Student: The target is endoribonuclease YbeY from a candidate division TA06 bacterium.

Target sequence: MEIYVKGLPEKCGVKPGDVKQIARHVLTKEEVDCELAVIFVDDAAMSDLNHQYTKREGTTDVLAFSAREGKDSEYSGHVLGDVFVSLDRAREQAKELGHSFRRELLFLVLHGLLHLLGYDHKSMPKKIERLEKELAILPIRNKSRSRRKM

Starting minibinder: GFSVTYRETDVLREFTIESDLGFQFFAMVFDDDDDDDDDRRKRLRLKQRRVDDDDPGPVSIVFSAPLPADVTVAEALAFALRQARAVEARLRQ

The two are predicted to dock like this:
Amino acid sequence: MEIYVKGLPEKCGVKPGDVKQIARHVLTKEEVDCELAVIFVDDAAMSDLNHQYTKREGTTDVLAFSAREGKDSEYSGHVLGDVFVSLDRAREQAKELGHSFRRELLFLVLHGLLHLLGYDHKSMPKKIERLEKELAILPIRNKSRSRRKM
Amino acid sequence: GFSVTYRETDVLREFTIESDLGFQFFAMVFDDDDDDDDDRRKRLRLKQRRVDDDDPGPVSIVFSAPLPADVTVAEALAFALRQARAVEARLRQ
């Protein structure tokens, strides 16, 4: 399996190897041997991609494009797809949720990978939670509950 | 005929290729993982969709191949156009 990682800033707390490890774990669990790319961009680039590919306005945190999606696809090759992640949205969301930039960034990577594999929005939270525990790379769940204290 | 628009960011380069036969292609060219001097290979990913007047279809990947590290913008575009033409011919049947 070939996993390309592009656009990670230096010294952001996440290395390309971390992203590759997550992707290899997920793909091995799903019994998929493929090529994919995870590309980190700023909000300006993400807004352009979002408009170009989905016709929606503004930025988003993750865009995922599967090689098996589309009515007229004749692609039978090795590529699973591409995941784009906004660094700016990840920083903002980490602050809002009270957890690290690393945790939020890797959470978004997992989210994008599951999109490529065809998981819908309703099944993803449980799947991500299980994968986070298995990987032991991401901060532990319940930070939102802990902040409340009750 | 094809109509081409080019965009470049610090992480990727992309050609938007519009066909007069109802297809739109996106040829994305990107480097290896982290711009390390050790590996300078590039990759071209071609995506396409069918363009309806009212509602463009979903984007899907239709081609992927390595490119030489020293590929020029003009060479990458020429390669992308050849692949888009081949995809278009197959889809027209």
């Amino acid at each position: 399996m070939e996993i390309y990682v592009k656009g990670l800033p230096e010294k952001c707390g996440v290395k390309p190897g971390d992203v590759k490890q997550i992707a290899r774990h997920v793909l091995t669990k799903e019994e998929v041997d493929c090529e994919l790319a995870v590309i980190f961009v700023d909000d300006a680039a993400m807004s352009d991609l979002n408009h170009q590919y989905t016709k929606r306005e503004g930025t988003t945190d993750v865009l995922a494009f599967s090689a098996r999606e589309g009515k007229d696809s004749e692609y039978s090759g090795h590529v699973l797809g591409d995941v784009f992640v906004s660094l700016d949205r990840a920083r903002e969301q980490a602050k809002e949720l009270g957890h690290s930039f690393r945790r939020e960034l890797l959470f978004l990577v997992l989210h994008g990978l599951l999109h490529l594999l065809g998981y819908d929005h309703k099944s993803m939270p449980k799947k991500i939670e299980r994968l986070e525990k298995e990987l032991a790379i991401l901060p532990i769940r319940n930070k939102s509950r802990s902040r409340r204290k009750m | 005929g094809f109509s081409v628009t080019y965009r470049e960011t610090d992480v990727l380069r992309e050609f938007t290729i519009e066909s007069d036969l109802g297809f739109q292609f996106f040829a994305m060219v990107f480097d290896d993982d982290d711009d390390d001097d050790d590996d300078r290979r590039k990759r071209l990913r071609l995506k396409q969709r069918r363009v309806d007047d009212d509602d463009p279809g979903p984007v899907s990947i239709v081609f992927s191949a390595p490119l030489p590290a020293d590929v020029t913008v003009a060479e990458a575009l020429a390669f992308a156009l050849r692949q888009a033409r081949a995809v278009e011919a197959r889809l027209r049947q």

All structures and binding effects here are predicted by computation rather than measured.

What happens when binder Met28 goes to Ile and Arg45 to Trp?

Tutor: The mutant ranks lower, so the starting sequence remains the working design. Both positions lie in strands. Met28 rests against target Ile39 and Phe84, whereas Ile only grazes the surface. Trp45 spreads across target residues including Tyr4, Leu36 and Ala37, but gives up arginine's salt bridges to Glu35 and Asp82. Either edit could be responsible.

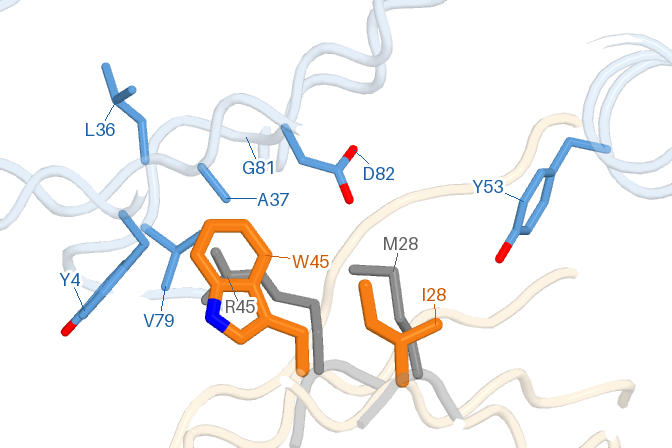
Binder Arg45 to Trp and Met28 to Ile, with old side chains gray, new ones orange, and target residues including Tyr4, Tyr53 and Asp82 blue. In every panel, a dashed line is a polar contact in that particular model; the text goes by what most predictions agree on, which may be fewer bonds.

Student: What about binder Phe26 to Ser with Arg43 to Thr?

Tutor: The predicted effect is negative, and neither edit is kept. In the binder's strands, Phe26 lies against target Gln52 and Tyr53, while Arg43 hydrogen-bonds to target Tyr4 and pairs with Glu35. Short polar replacements may not reach these partners, though there is no reliable modelled complex to check.

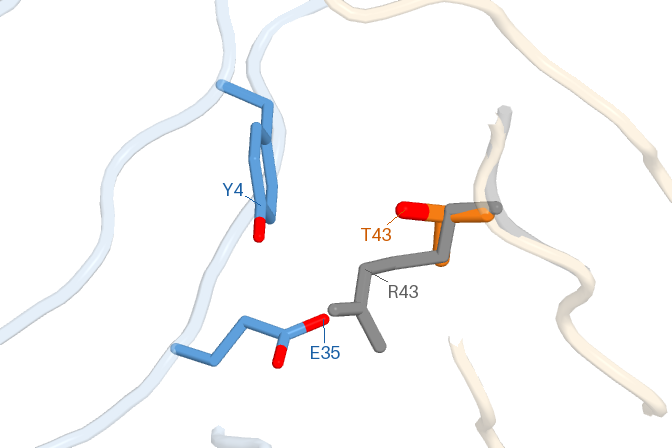
Binder Arg43 to Thr beside target Tyr4 and Glu35.

Student: And Phe26 to Asn with Phe30 to Arg?

Tutor: That mutant is far less likely to bind, by the model, and is dropped. It removes both the Phe26 ring and the Phe30 ring, which covers target Tyr4 and Ala37 from the same strand. Lost hydrophobic packing is a plausible cause, but the mutant's placement is uncertain.

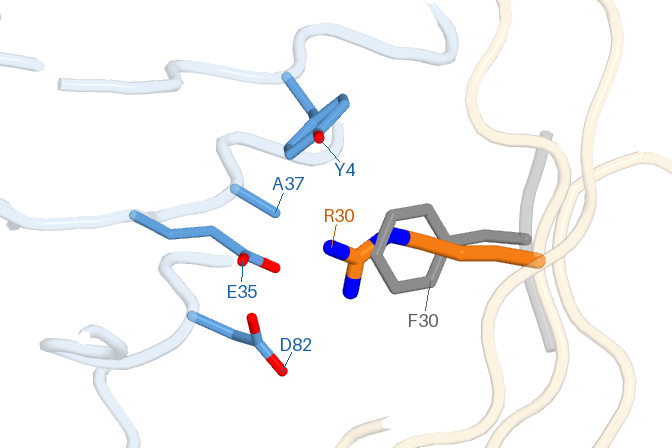
Binder Phe30 to Arg near target Tyr4, Glu35, Ala37 and Asp82.

Student: How does the binder fare with Met28 to Arg and Pro56 to Val?

Tutor: It ranks far lower, so the working design stays. No dependable complex emerges. Arginine would bring a charge to the greasy target patch of Ile39 and Phe84, which is probably costly. Replacing Pro56, a loop residue touching target Lys55, may also matter.

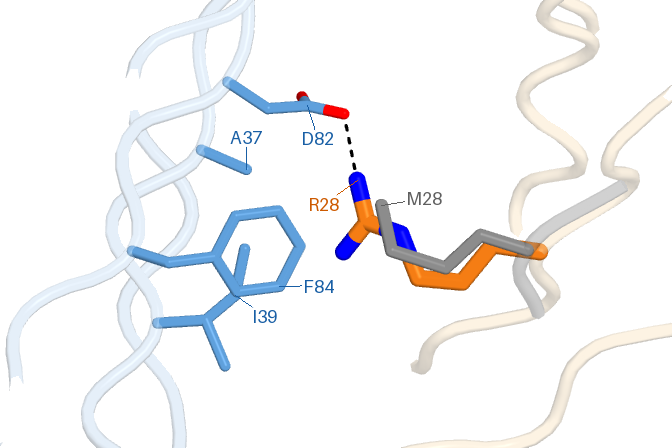
Binder Met28 to Arg with target Ala37, Ile39, Asp82 and Phe84.

Student: What do Asp33 to Gly and Leu91 to Trp do?

Tutor: Predicted binding is about unchanged, and the edits are not adopted. Binder loop residue 33 trades a salt bridge with target Lys20 for a backbone hydrogen bond to Lys6. In the binder's helix, Leu91 leans on target Asp72, while Trp merely brushes Lys71.

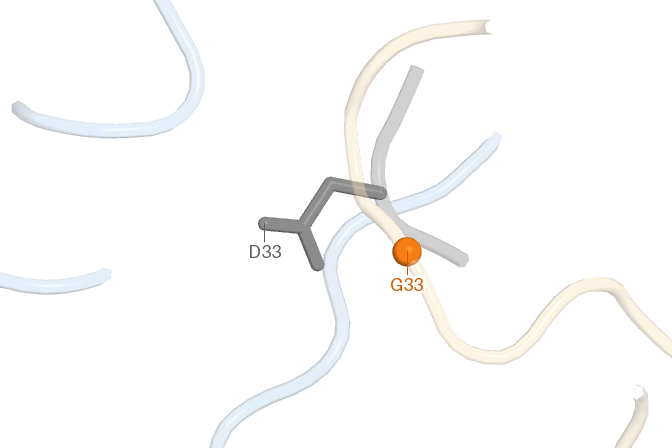
Binder Asp33 to Gly, with the old binder overlaid on the new pose.

Student: What about Met28 to Leu with Arg45 to Phe?

Tutor: This pair is predicted to strengthen binding, and it enters the working design. Leu28 keeps contact with target Phe84. Phe45 loses the salt bridges but lies across target Glu35, Leu36, Ala37, Val79 and Asp82, suggesting that a ring can suit this patch despite its acids. The similar Ile and Trp pair ranks lower, so shape seems important, though neither edit can be credited alone.

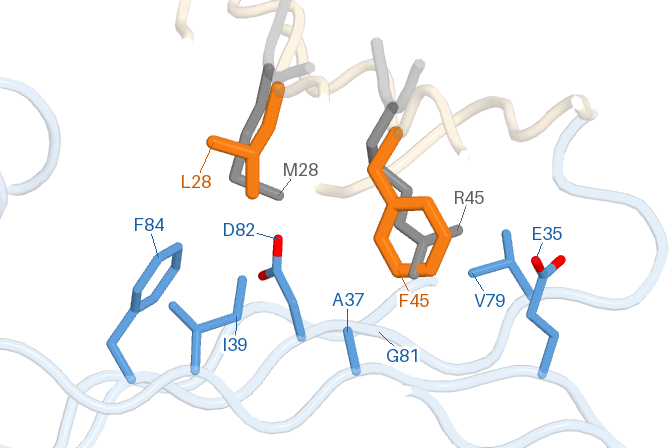
Binder Arg45 to Phe and Met28 to Leu among target residues including Glu35, Val79, Asp82 and Phe84.

Student: How about Asp33 to Arg with Arg49 to Leu?

Tutor: The predicted effect is strongly negative, so both are discarded. In the current working design, Asp33 nestles against target Val5, pairs with Lys6 and hydrogen-bonds to the Gly7 backbone. Arginine there could crowd the site and repel Lys6. Leucine at strand position 49 cannot make arginine's hydrogen bonds to the backbone of target Gln52 and Tyr53. Without a trustworthy mutant structure, both explanations are tentative.

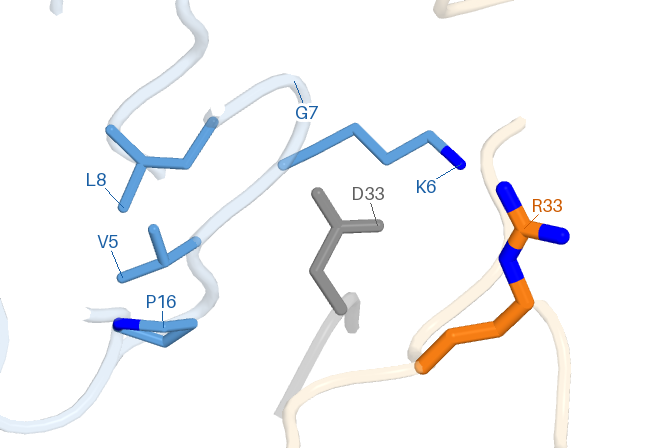
Binder Asp33 to Arg beside target Val5, Lys6, Gly7 and Leu8.

Student: And Ile61 to Arg with Arg90 to Met?

Tutor: The mutant ranks lower and is set aside. Strand residue Ile61 fits against target Ser66, Ala67, Val79 and Gly81. Arginine instead reaches Glu35 and Asp82 for salt bridges, while binder Phe30 loses contact with target Tyr4 and Ala37. Helix position 90 touches target Tyr75 either way. The new charge pairs apparently fail to repay the lost packing.

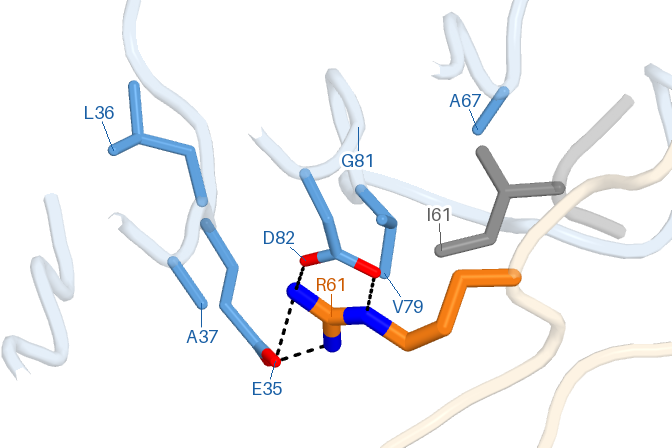
Binder Ile61 to Arg with target residues including Glu35, Ala67, Val79 and Asp82.

Student: What does Arg43 to His do alone?

Tutor: It makes the design more likely to bind, by the model, and is carried forward. Histidine stays against target Tyr4 but loses the hydrogen bond to it and the salt bridge to Glu35. Neighbouring binder Phe45 now also reaches Tyr4, so a compact ring may let this strand settle better.

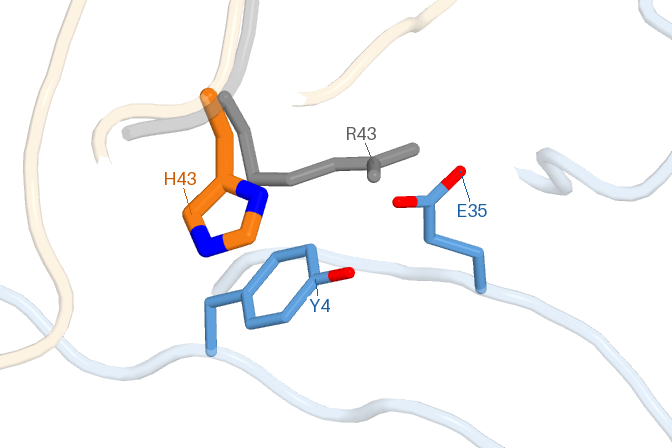
Binder Arg43 to His next to target Tyr4 and Glu35.

Student: And His43 to Trp?

Tutor: That is predicted to weaken binding greatly, so His43 stays. The binder can no longer be placed with confidence. Tryptophan's larger ring may not fit where histidine meets target Tyr4.

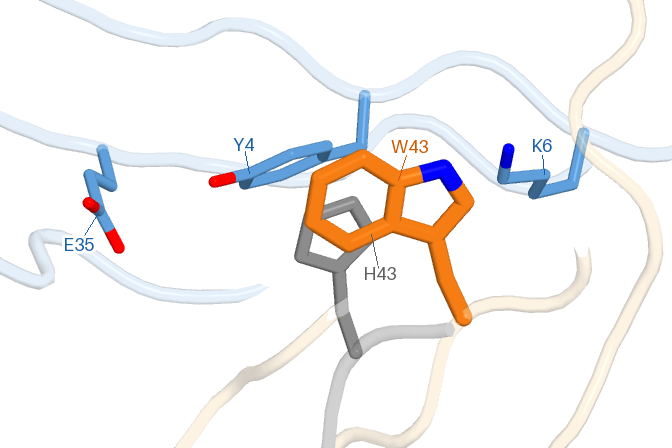
Binder His43 to Trp near target Tyr4, Lys6 and Glu35.

Student: What happens with Asp33 to Glu?

Tutor: The mutant ranks far lower, and Asp33 is retained. Aspartate now hydrogen-bonds to the backbone of target Val5, Gly7 and Leu8 while pairing with Lys6. Glutamate keeps the charge yet yields no convincing complex, which points to length. That fits the arginine mutant too, and the tolerance of glycine in the starting design, where this network had not formed.

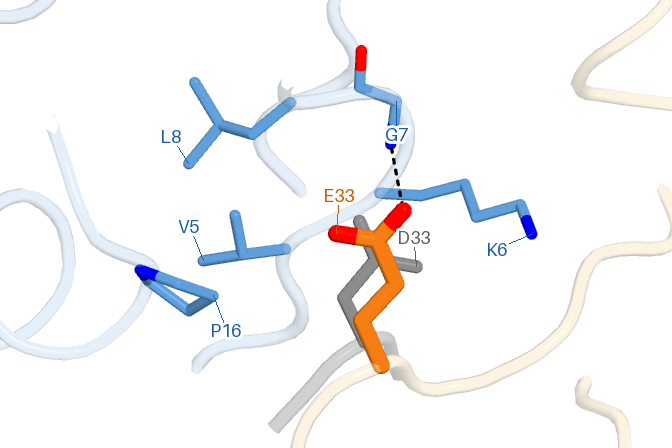
Binder Asp33 to Glu alongside target Val5, Lys6, Gly7 and Leu8.

Student: What about Leu12 to Phe with Phe63 to Ser?

Tutor: The predicted effect is positive, and both join the working design. Binder loop residue 12 shifts from target Ile39 to Leu49, a helix residue whose nonpolar side chain suits a ring. Strand residue 63 only skims target Val79 before and after. Phe12 offers the more visible explanation, but the edits are not tested separately.

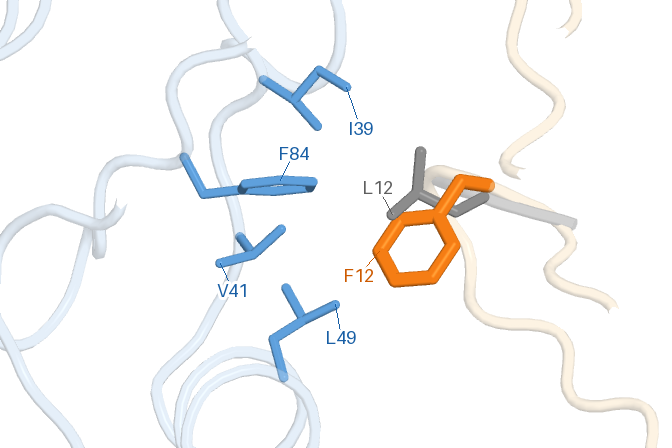
Binder Leu12 to Phe with target Ile39, Val41, Leu49 and Phe84.

Student: How do Ser60 to Thr and Ala89 to Arg fare?

Tutor: The mutant ranks about level, leaving the working design as it is. Either small hydroxyl side chain at strand position 60 touches target Glu69, and helix position 89 makes no lasting target contact in either form.

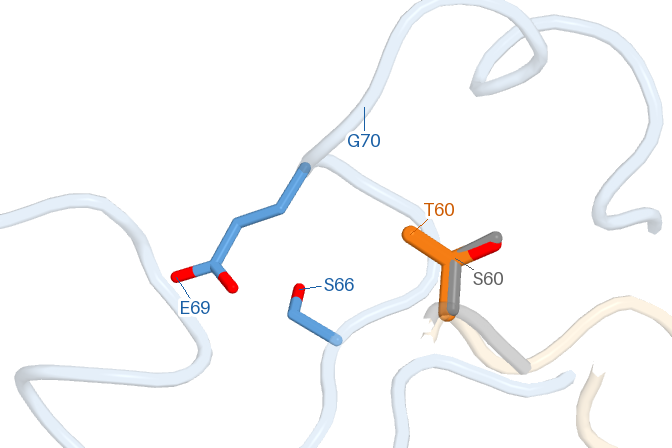
Binder Ser60 to Thr near target Ser66, Glu69 and Gly70.

Student: And His43 to Arg with Ile61 to Thr?

Tutor: Binding is predicted to weaken, so neither is taken up. Arg43 regains its polar links to target Tyr4 and Glu35, and Thr61 adds hydrogen bonds to target Phe65 and Asp82. However, binder Asp31 and Asp32 lose their salt bridges to target Lys6 and Lys20. Undoing the favorable histidine edit probably contributes, while threonine's share is unclear.

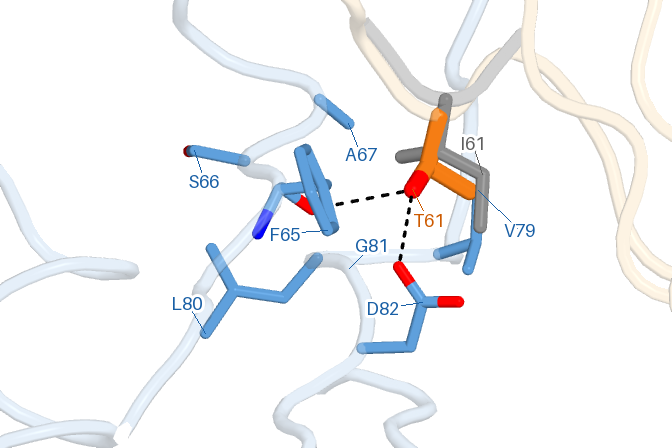
Binder Ile61 to Thr among target residues including Phe65, Ala67, Val79 and Asp82.

Student: What does Ser60 to Thr do by itself?

Tutor: The predicted effect is neutral, and Ser60 remains. Contact with target Glu69 persists, so the extra methyl group seems to add little.

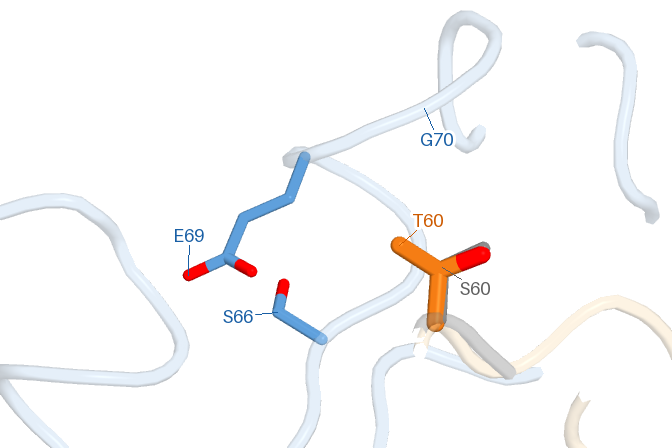
Binder Ser60 to Thr beside target Ser66, Glu69 and Gly70.

Student: What about Asp34 to Ser with Arg40 to Met?

Tutor: By the model, this mutant is much less likely to bind, and it is not kept. Both are binder loop positions. Asp34 touches target Pro16 and forms a salt bridge with Lys20, whereas serine reaches only Lys20, with a hydrogen bond. Binder Asp33 also loses its bond to target Leu8, and binder Leu91 leaves target Asp72. Met40 removes a positive charge near target Lys6, but any relief seems outweighed by the loosened loop.

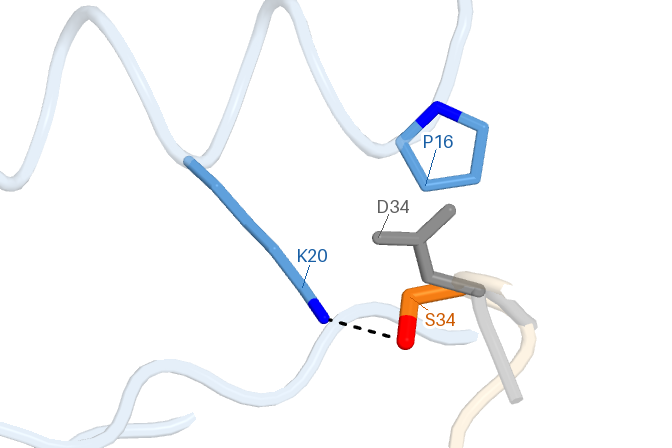
Binder Asp34 to Ser with target Pro16 and Lys20.

Student: Which design is best overall?

Tutor: It is the working design carrying Leu12 to Phe, Met28 to Leu, Arg43 to His, Arg45 to Phe and Phe63 to Ser. It ranks far higher than the start, and its interface is predicted with confidence.

Final sequence: GFSVTYRETDVFREFTIESDLGFQFFALVFDDDDDDDDDRRKHLFLKQRRVDDDDPGPVSIVSSAPLPADVTVAEALAFALRQARAVEARLRQ

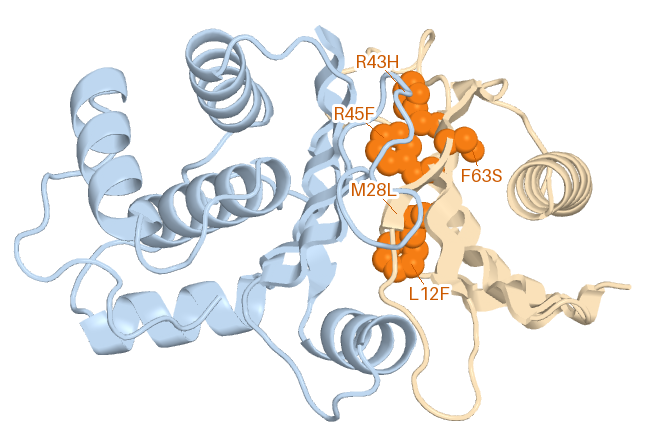
The final complex, with the target pale blue, the binder pale orange and side chains that differ from the start as orange spheres.

Student: So what does this target want from a binder?

Tutor: The predictions favor well-fitted rings and nonpolar side chains over the target's strands. Binder Phe30, His43 and Phe45 gather around target Tyr4, Leu28 meets target Phe84, and Ile61 covers target Val79 and Gly81. Along the target's helix, binder Phe12 meets Leu49, and binder Phe26 meets Gln52 and Tyr53.

They also favor an acidic binder loop, Asp31 to Asp34, facing target Lys6 and Lys20, with the short Asp33 bonding to the target's backbone. Binder positions 60 and 89 seem tolerant of the edits tried.

The clearest things to avoid in the binder are a longer side chain at 33 and tryptophan at 43. Paired edits also argue against polar replacements at 26, 28, 30 and 61, and against removing the charge at 34. Extra salt bridges or hydrogen bonds are not favored when existing packing or the loop's contacts are lost along the way.